# Recognition of a nucleotidyltransferase surface by a minibinder

The target was a nucleotidyltransferase family protein from Xanthomonadaceae, or possibly one domain of it.

Target sequence: MTVLNDDWRDFLAALAAHGVDYMLVGGIALGVHGHVRYTKDLDVWFRGSPDNAGRLIAALEAFGVGPISTPPTEFCKPRAMLMLGSEPNAIELLNFADGVEFDDCWIRRVIVPLDDVQVTVIGLEDLRRNKQAVGRLQDLADLEHLE

Starting binder, 64 residues: MSDLIALFLLPYREDGELKVTNEPDGSARITLPDGREIEPEDLQAYLRENPEYRGYNFVMLRTI

Predicted complex (target, then binder):
């Protein structure tokens, strides 16, 4: 069974190759924790530090994004989001996740193979905290399936 | 796009047909080969309506 399309696999490989600190959240993270449902997008939470943003820029350039003259600090603005492409199958990167802090979740992160790609995923209890804090109807439904 | 920080292309090529200009205030414009400019708000619809650009995607950095 294939979970990642080719663009998502290539993108995640670029993040790993450049040492970007990230955790998958959202629908893919649900699947990793046992609740498989259709999800349109790849949701990536990245650490909002200038050093990590610099590594992210390098990964984006290697993936084919440009021209990027934007300084790393712009990626660190409160509640920054980077959208690659459009629905369906967009890649969405955020430097925040409601209800949780990156460095706390980093300690509890899960590293698993997904379609032969090693990925970093938010831990189960942190995913629950995030879903509770977001609180949209789908998020609360997701919580019911996570125990 | 009131919260736009920057717009990028995917794939970006230095010799590509589309050019992107980002200003410090977060405004951006896309310049077509014929010199016309389009705004980020119209980019998605423009790419959909113009098959010669179908191979391009856009990348938007913004606050939400």
């Amino acid at each position: 069974m294939t979970v990642l399309n080719d663009d998502w696999r290539d993108f995640l490989a670029a993040l790993a190759a450049h040492g970007v600190d990230y955790m998958l959240v959202g629908g893919i993270a649900l699947g990793v924790h046992g609740h498989v449902r259709y999800t349109k997008d790849l949701d990536v939470w990245f650490r909002g530090s200038p050093d990590n943003a610099g590594r992210l820029i390098a990964a984006l350039e290697a993936f084919g994004v440009g021209p990027i003259s934007t300084p790393p600090t712009e990626f660190c603005k409160p509640r920054a989001m980077l959208m690659l492409g459009s629905e369906p199958n967009a890649i969405e990167l955020l430097n925040f996740a409601d209800g949780v802090e990156f460095d706390d979740c980093w300690i509890r992160r899960v590293i698993v193979p997904l379609d032969d790609v090693q990925v970093t995923v938010i831990g189960l209890e942190d995913l629950r905290r995030n879903k509770q804090a977001v609180g949209r109807l789908q998020d609360l439904a997701d919580l019911e399936h996570l125990e | 796009m009131s919260d736009l920080i920057a717009l990028f292309l995917l794939p970006y090529r230095e010799d590509g047909e589309l050019k992107v200009t980002n200003e410090p205030d977060g405004s951006a414009r896309i310049t077509l080969p014929d010199g016309r400019e389009i705004e980020p708000e119209d980019l998605q619809a423009y790419l959909r309506e113009n098959p010669e650009y179908r191979g391009y995607n856009f990348v938007m950095l913004r606050t939400i």

The site comprised the target's Gly64–Ile68 loop, the strand from Ala80 to Leu84 with its flanking loops, and nearby helical residues including Phe75. Binder strand 1 formed backbone hydrogen bonds with the loop, and binder strand 5 paired with the target strand.

All structures and outcomes were computed by prediction, and none was measured experimentally. Each trial mutated the template, the best binder so far, and was compared with it.

## Trial 1

With Q44L + L61V, the modelled interface deteriorated sharply, and no reliable pose emerged. Binder Gln44, in helix 1, had made no steady contact, whereas Leu61, in strand 5, had packed against target Glu74, Phe75 and Leu82. Valine may have been too short to reach them. The starting design remained the template.

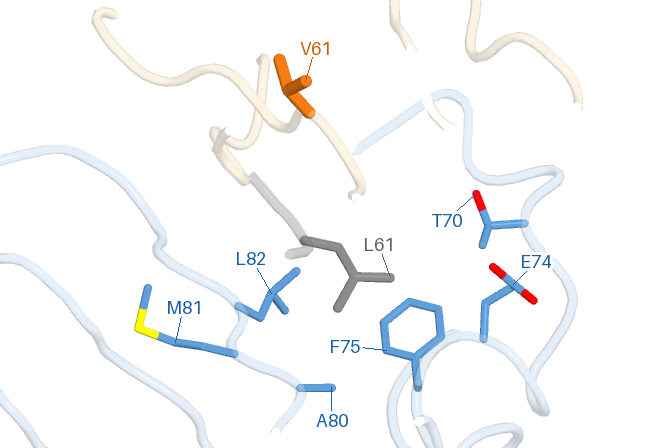
L61V overlaid on the template pose near target Glu74, Phe75 and Leu82, with the old side chain gray, the new orange and target residues blue. These views use one predicted model apiece and draw its polar contacts as dashes; some don't hold up in repeat predictions, and the text doesn't count them.

## Trial 2

L9F + F58L was strongly disfavored by the calculation, which could not place the binder with confidence. Binder Leu9, in strand 1, had formed a backbone hydrogen bond with target Gly66, while Phe58, in strand 5, only grazed target Met83 and Gly85. These contacts did not explain the loss.

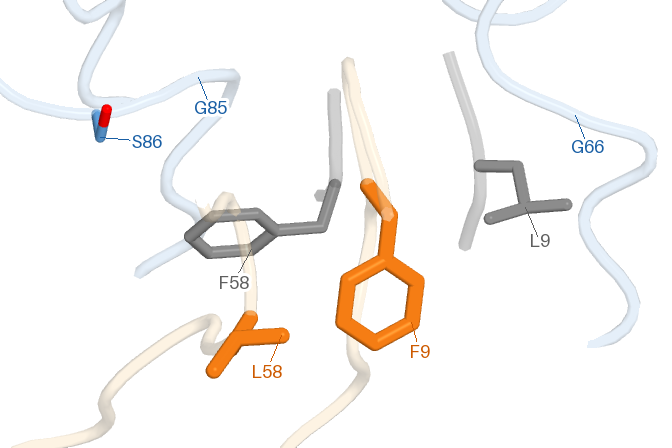
L9F + F58L with target Gly66, Gly85 and Ser86.

## Trial 3

Y12R + M60F made the modelled interface much worse and left the pose uncertain. Binder Tyr12, in a loop, had hydrogen-bonded through its backbone to target Gly64 and rested on Gly66 and Pro67, a surface that plausibly suited a ring better than a flexible, charged chain. Binder Met60 had paired with the backbone of target Met83.

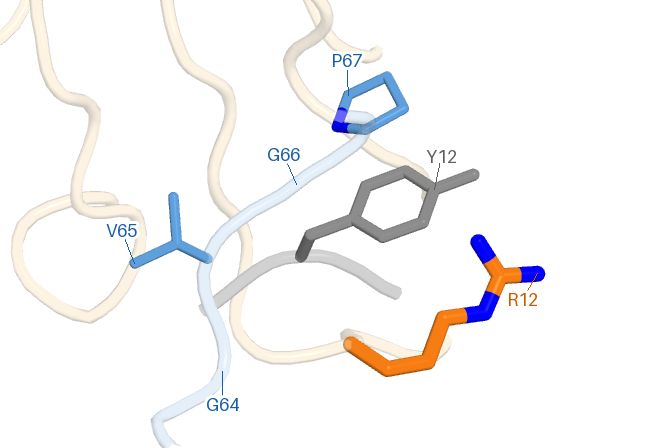
Y12R overlaid on the template pose beside target Gly64 through Pro67.

## Trial 4

The calculation heavily disfavored M60R + T63Q, finding no dependable pose. Binder Thr63, in strand 5, had only brushed target Lys77 through Ala80. Arginine at position 60 could in principle have kept the backbone bond to target Met83, although its charge may have been unwelcome there.

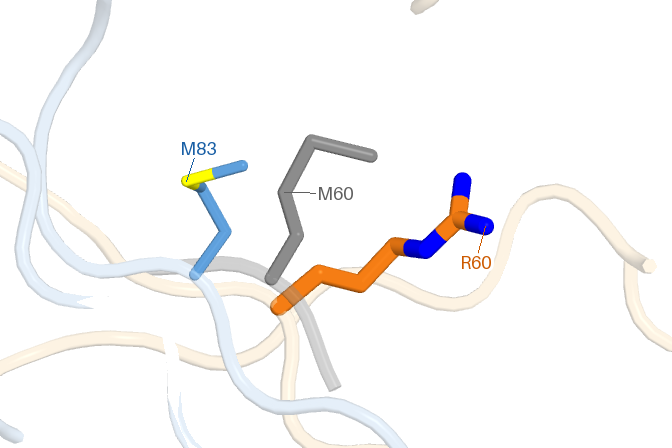
M60R overlaid on the template pose beside target Met83.

## Trial 5

Under I5V + F8A + F58Y + M60F, the modelled interface deteriorated greatly and docking became uncertain. In binder strand 1, Ile5 had touched target Glu74 and Lys77, and Phe8 had covered Val65, Gly66, Ile68, Thr70 and Phe75. Alanine probably left that largely nonpolar patch unfilled, but the enlarged strand 5 side chains could also have contributed.

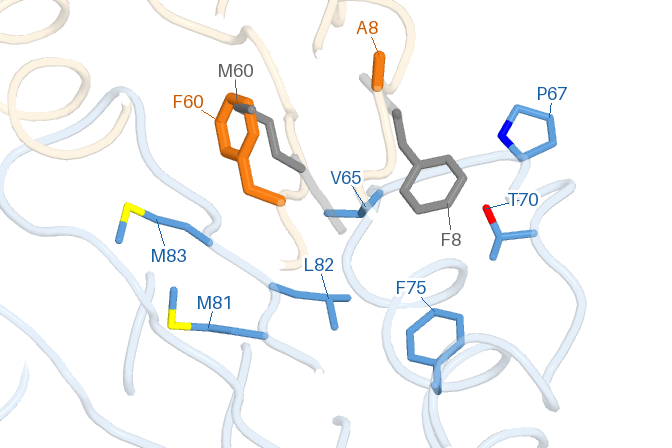
F8A and M60F with target Val65, Phe75 and Met83.

## Trial 6

F8L + L10M + T63Q + I64V was strongly disfavored, although a pose survived. Binder Leu8 reached only target Val65 and Ile68, suggesting that leucine could not replace the ring. Leu10 had packed on target Phe63, Gly64 and Val65; methionine exchanged Gly64 for Leu84.

Binder Gln63 packed on target Lys77 and hydrogen-bonded to the Pro78 backbone, while the terminal Val64 kept its bonds to target Arg79. Elsewhere, strand 5 lost packing on target Gly85 and Val65 and its backbone bond to Met83.

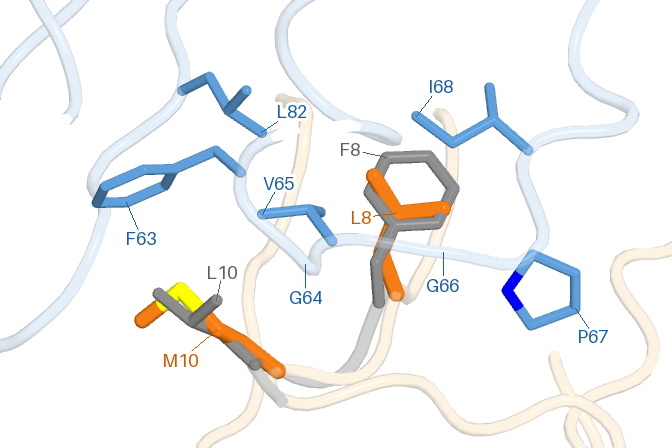
F8L and L10M with target Phe63, Val65 and Ile68.

## Trial 7

F8L + L61I also caused a large deterioration, with no trustworthy pose. Both binder positions had touched target Phe75. The replacements stayed hydrophobic, but one removed a ring and the other moved a branch nearer the backbone, suggesting that shape mattered too. The template was still the starting design.

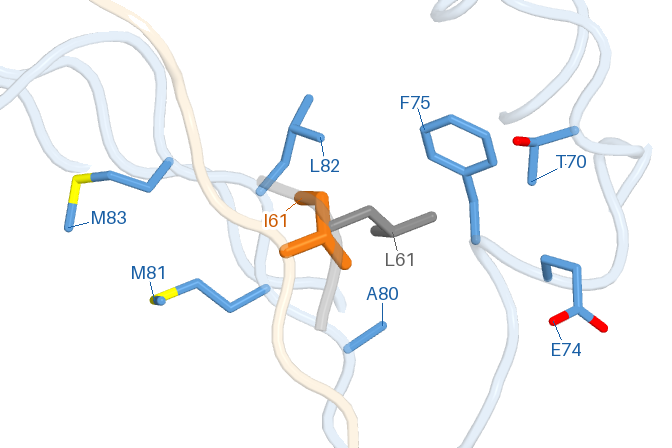
L61I overlaid on the template pose near target Glu74, Phe75 and Leu82.

## Trial 8

With L9V + L10R + T63Q + I64V, the modelled interface improved. Binder Arg10 kept leucine's packing on target Phe63, Gly64 and Val65, and added a salt bridge to Asp7 and a hydrogen bond to the Phe63 backbone. Arginine can do this because its hydrocarbon stem ends in a charged hydrogen-bond donor. Binder Val9 preserved the bond to target Gly66.

Binder Gln63 again engaged target Lys77 and Pro78. Val64 retained isoleucine's bonds to target Arg79 and packing on Met81 and Phe96, trading contact with Leu94 for Arg79. Binder Val20 gained target Pro67, while Leu61 lost Glu74.

T63Q + I64V had also appeared in trial 6, so that pair did not guarantee improvement. Arg10 was a plausible contributor but was not isolated. All four mutations entered the template.

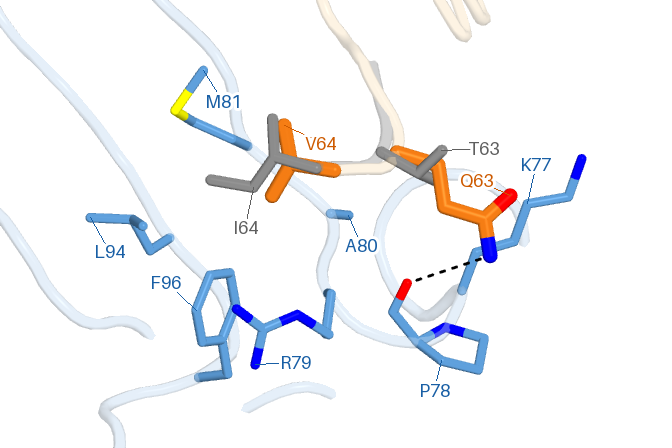
I64V and T63Q with target Lys77, Pro78, Arg79, Met81 and Phe96.

## Trial 9

Y12H + M60W + L61Y + V64Y was heavily disfavored, and the binder found no convincing placement. Histidine offered a smaller ring to target Pro67. The other mutations put bulky aromatics where the binder ran along target Arg79 to Met83, possibly crowding the backbone pairing.

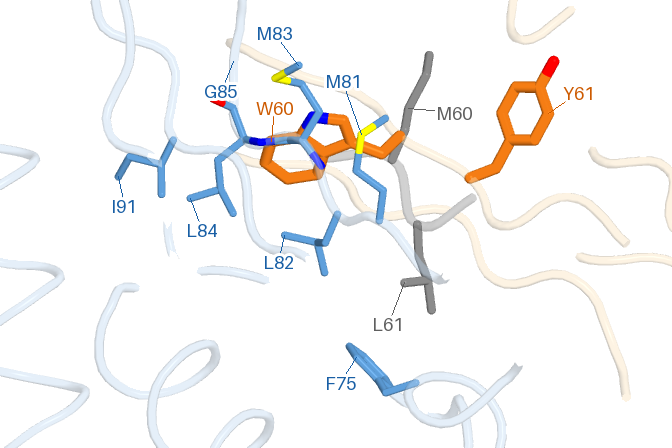
L61Y and M60W overlaid on the template pose near target Phe75, Leu82 and Met83.

## Trial 10

The modelled interface deteriorated severely with F58P + M60L + L61E + V64M, leaving the pose unresolved. Binder positions 58, 60 and 64 had formed backbone bonds with target Gly85, Met83 and Arg79, respectively. Proline, which lacks an amide hydrogen, may have disrupted the strand, while glutamate brought charge to a position facing nonpolar target Phe75 and Leu82.

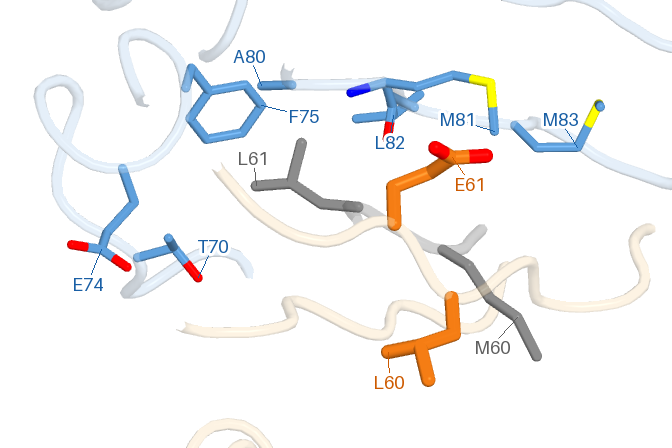
L61E and M60L overlaid on the template pose near target Phe75, Leu82 and Met83.

## Trial 11

Q44E + F58A was favored by the calculation. Binder Glu44 packed on target Gly85 and Ser86, where glutamine had made no lasting contact. Ala58 kept the backbone bond to target Gly85, so that bond needed no ring. Binder Ile5 also gained packing on target Lys77, and Asn57 on Leu84. Removing bulk may have let the helix approach the target loop, but neither mutation was tested alone. Both were carried into the template.

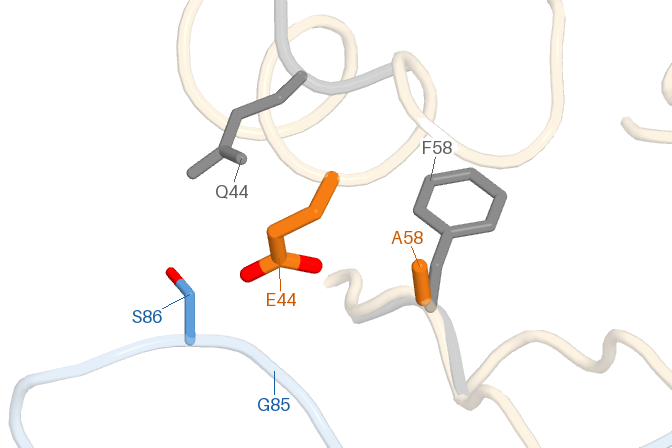
F58A and Q44E with target Gly85 and Ser86.

## Trial 12

Y12L + R62M produced a much poorer modelled interface. Binder Leu12 lost tyrosine's hold on target Gly64, Gly66 and Pro67. Nearby, binder Phe8 lost target Gly66 and Pro67, and Ala6 lost Thr70. In strand 5, Met62 kept arginine's backbone bond to target Met81 and added packing there, while Leu61 regained target Glu74. The losses clustered around the target loop, pointing to Y12L as the likelier cause.

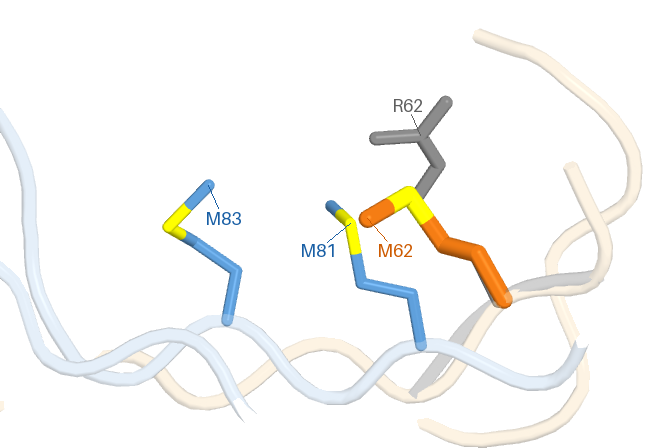
R62M with target Met81 and Met83.

## Trial 13

The calculation strongly disfavored F8L + V9A + R10E + V64I and gave no credible pose. Glutamate replaced the binder's salt-bridging arginine with a charge likely to repel target Asp7. The Phe8 ring was also gone, and alanine, a weaker strand former, sat opposite target Gly66. V64I merely restored the starting residue.

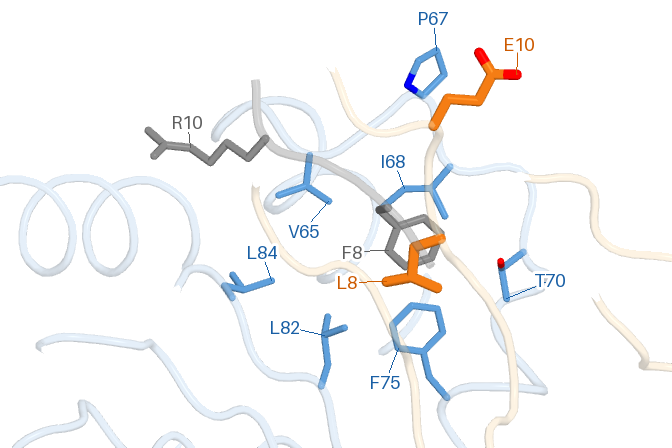
F8L and R10E with target Val65, Pro67, Ile68 and Phe75.

## Trial 14

With A6G + R10I + E44H + L61A, the modelled interface worsened greatly and the binder's position became uncertain. Isoleucine could not reproduce the salt bridge to target Asp7. Glycine and alanine removed carbon that had packed on target Thr70 and on Phe75 and Leu82, respectively, while histidine altered the contact with Gly85 and Ser86. Any of these could have contributed.

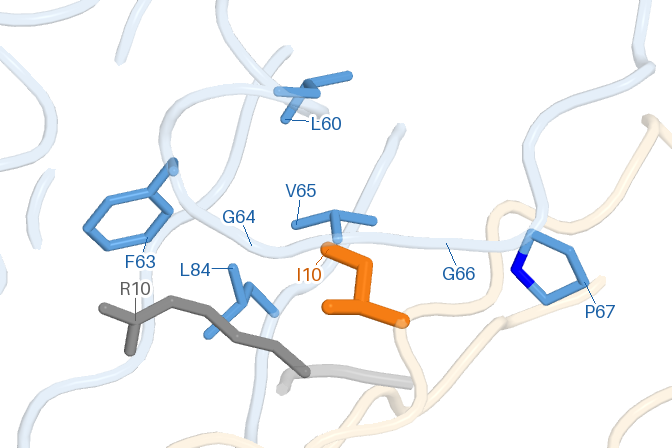
R10I overlaid on the template pose near target Phe63, Gly64 and Val65.

## Trial 15

V20P + N22D + E44I + V64A was disfavored by a wide margin, with no settled pose. In binder strand 2, Val20 had packed on target Pro67 and Asn22 had skimmed it; proline may have distorted that strand. Isoleucine removed the charge beside target Ser86, and alanine offered less surface to target Met81 and Phe96.

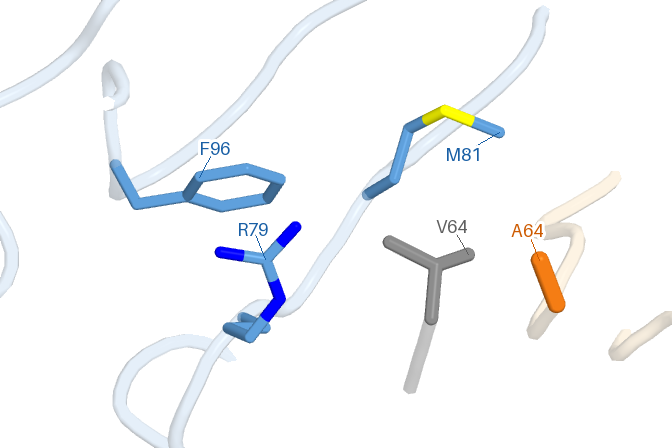
V64A overlaid on the template pose near target Arg79, Met81 and Phe96.

## Trial 16

V20A + L61R led to a steep deterioration, and the complex could not be modelled reliably. Alanine shortened the binder's reach toward target Pro67. Arginine put a charge where leucine had met target Phe75 and Leu82, probably a costly place to shed water.

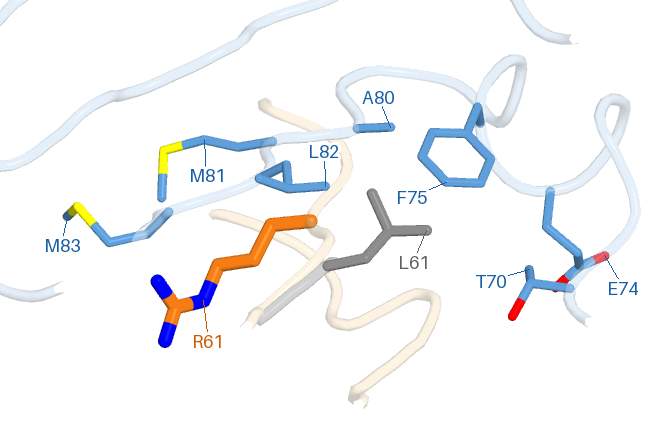
L61R overlaid on the template pose near target Glu74, Phe75 and Leu82.

## Trial 17

R10F + L61Y was strongly disfavored and yielded no well-defined pose. Phenylalanine could supply neither the salt bridge to target Asp7 nor the side-chain hydrogen bond to the Phe63 backbone. Tyrosine may have been too large for the space beside target Phe75 and Leu82.

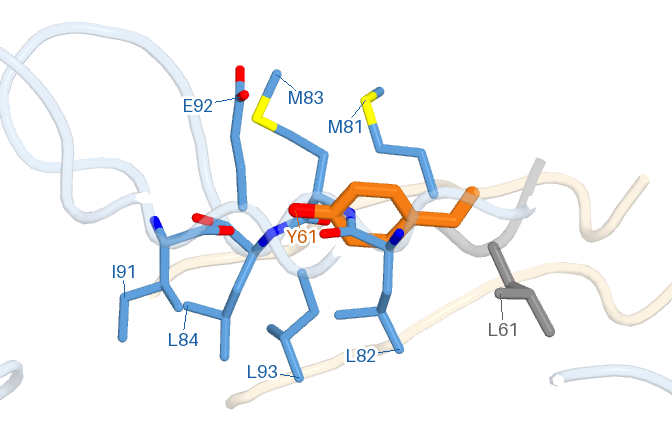
L61Y overlaid on the template pose near target Met81 through Leu84.

## What the predictions favored

The best design was the template from trial 11, carrying L9V + L10R + Q44E + F58A + T63Q + I64V. It was favored over the start, and its interface was predicted with confidence.

Final sequence: MSDLIALFVRPYREDGELKVTNEPDGSARITLPDGREIEPEDLEAYLRENPEYRGYNAVMLRQV

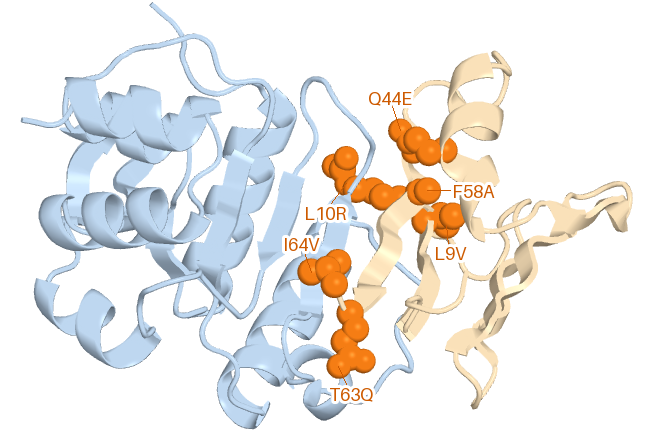
The final complex, with the target pale blue, the binder pale orange and side chains differing from the start as orange spheres.

The predictions favored backbone pairing along both target segments: binder positions 9 and 12 with the loop, and 58, 60, 62 and 64 with the Arg79–Gly85 stretch. Nonpolar packing came from binder Phe8, Val59 and Leu61 around target Val65, Phe75 and Leu82, from Tyr12 and Val20 on target Pro67, and from Val64 on target Met81 and Phe96.

At the margins, the favored designs offered arginine at binder position 10 for target Asp7 and glutamine at 63 for the target Pro78 backbone. The best also paired a small residue at 58 with glutamate at 44, and its Arg48 hydrogen-bonded to target Ser86.

Every variant that replaced binder Phe8, Tyr12, Met60 or Leu61, or removed Arg10, was strongly disfavored. Because mutations always came in groups, these preferences remained inferences. The predictions favored keeping those side chains and avoiding proline in the binder's strands, charge or altered shape at position 61, and an acid facing target Asp7.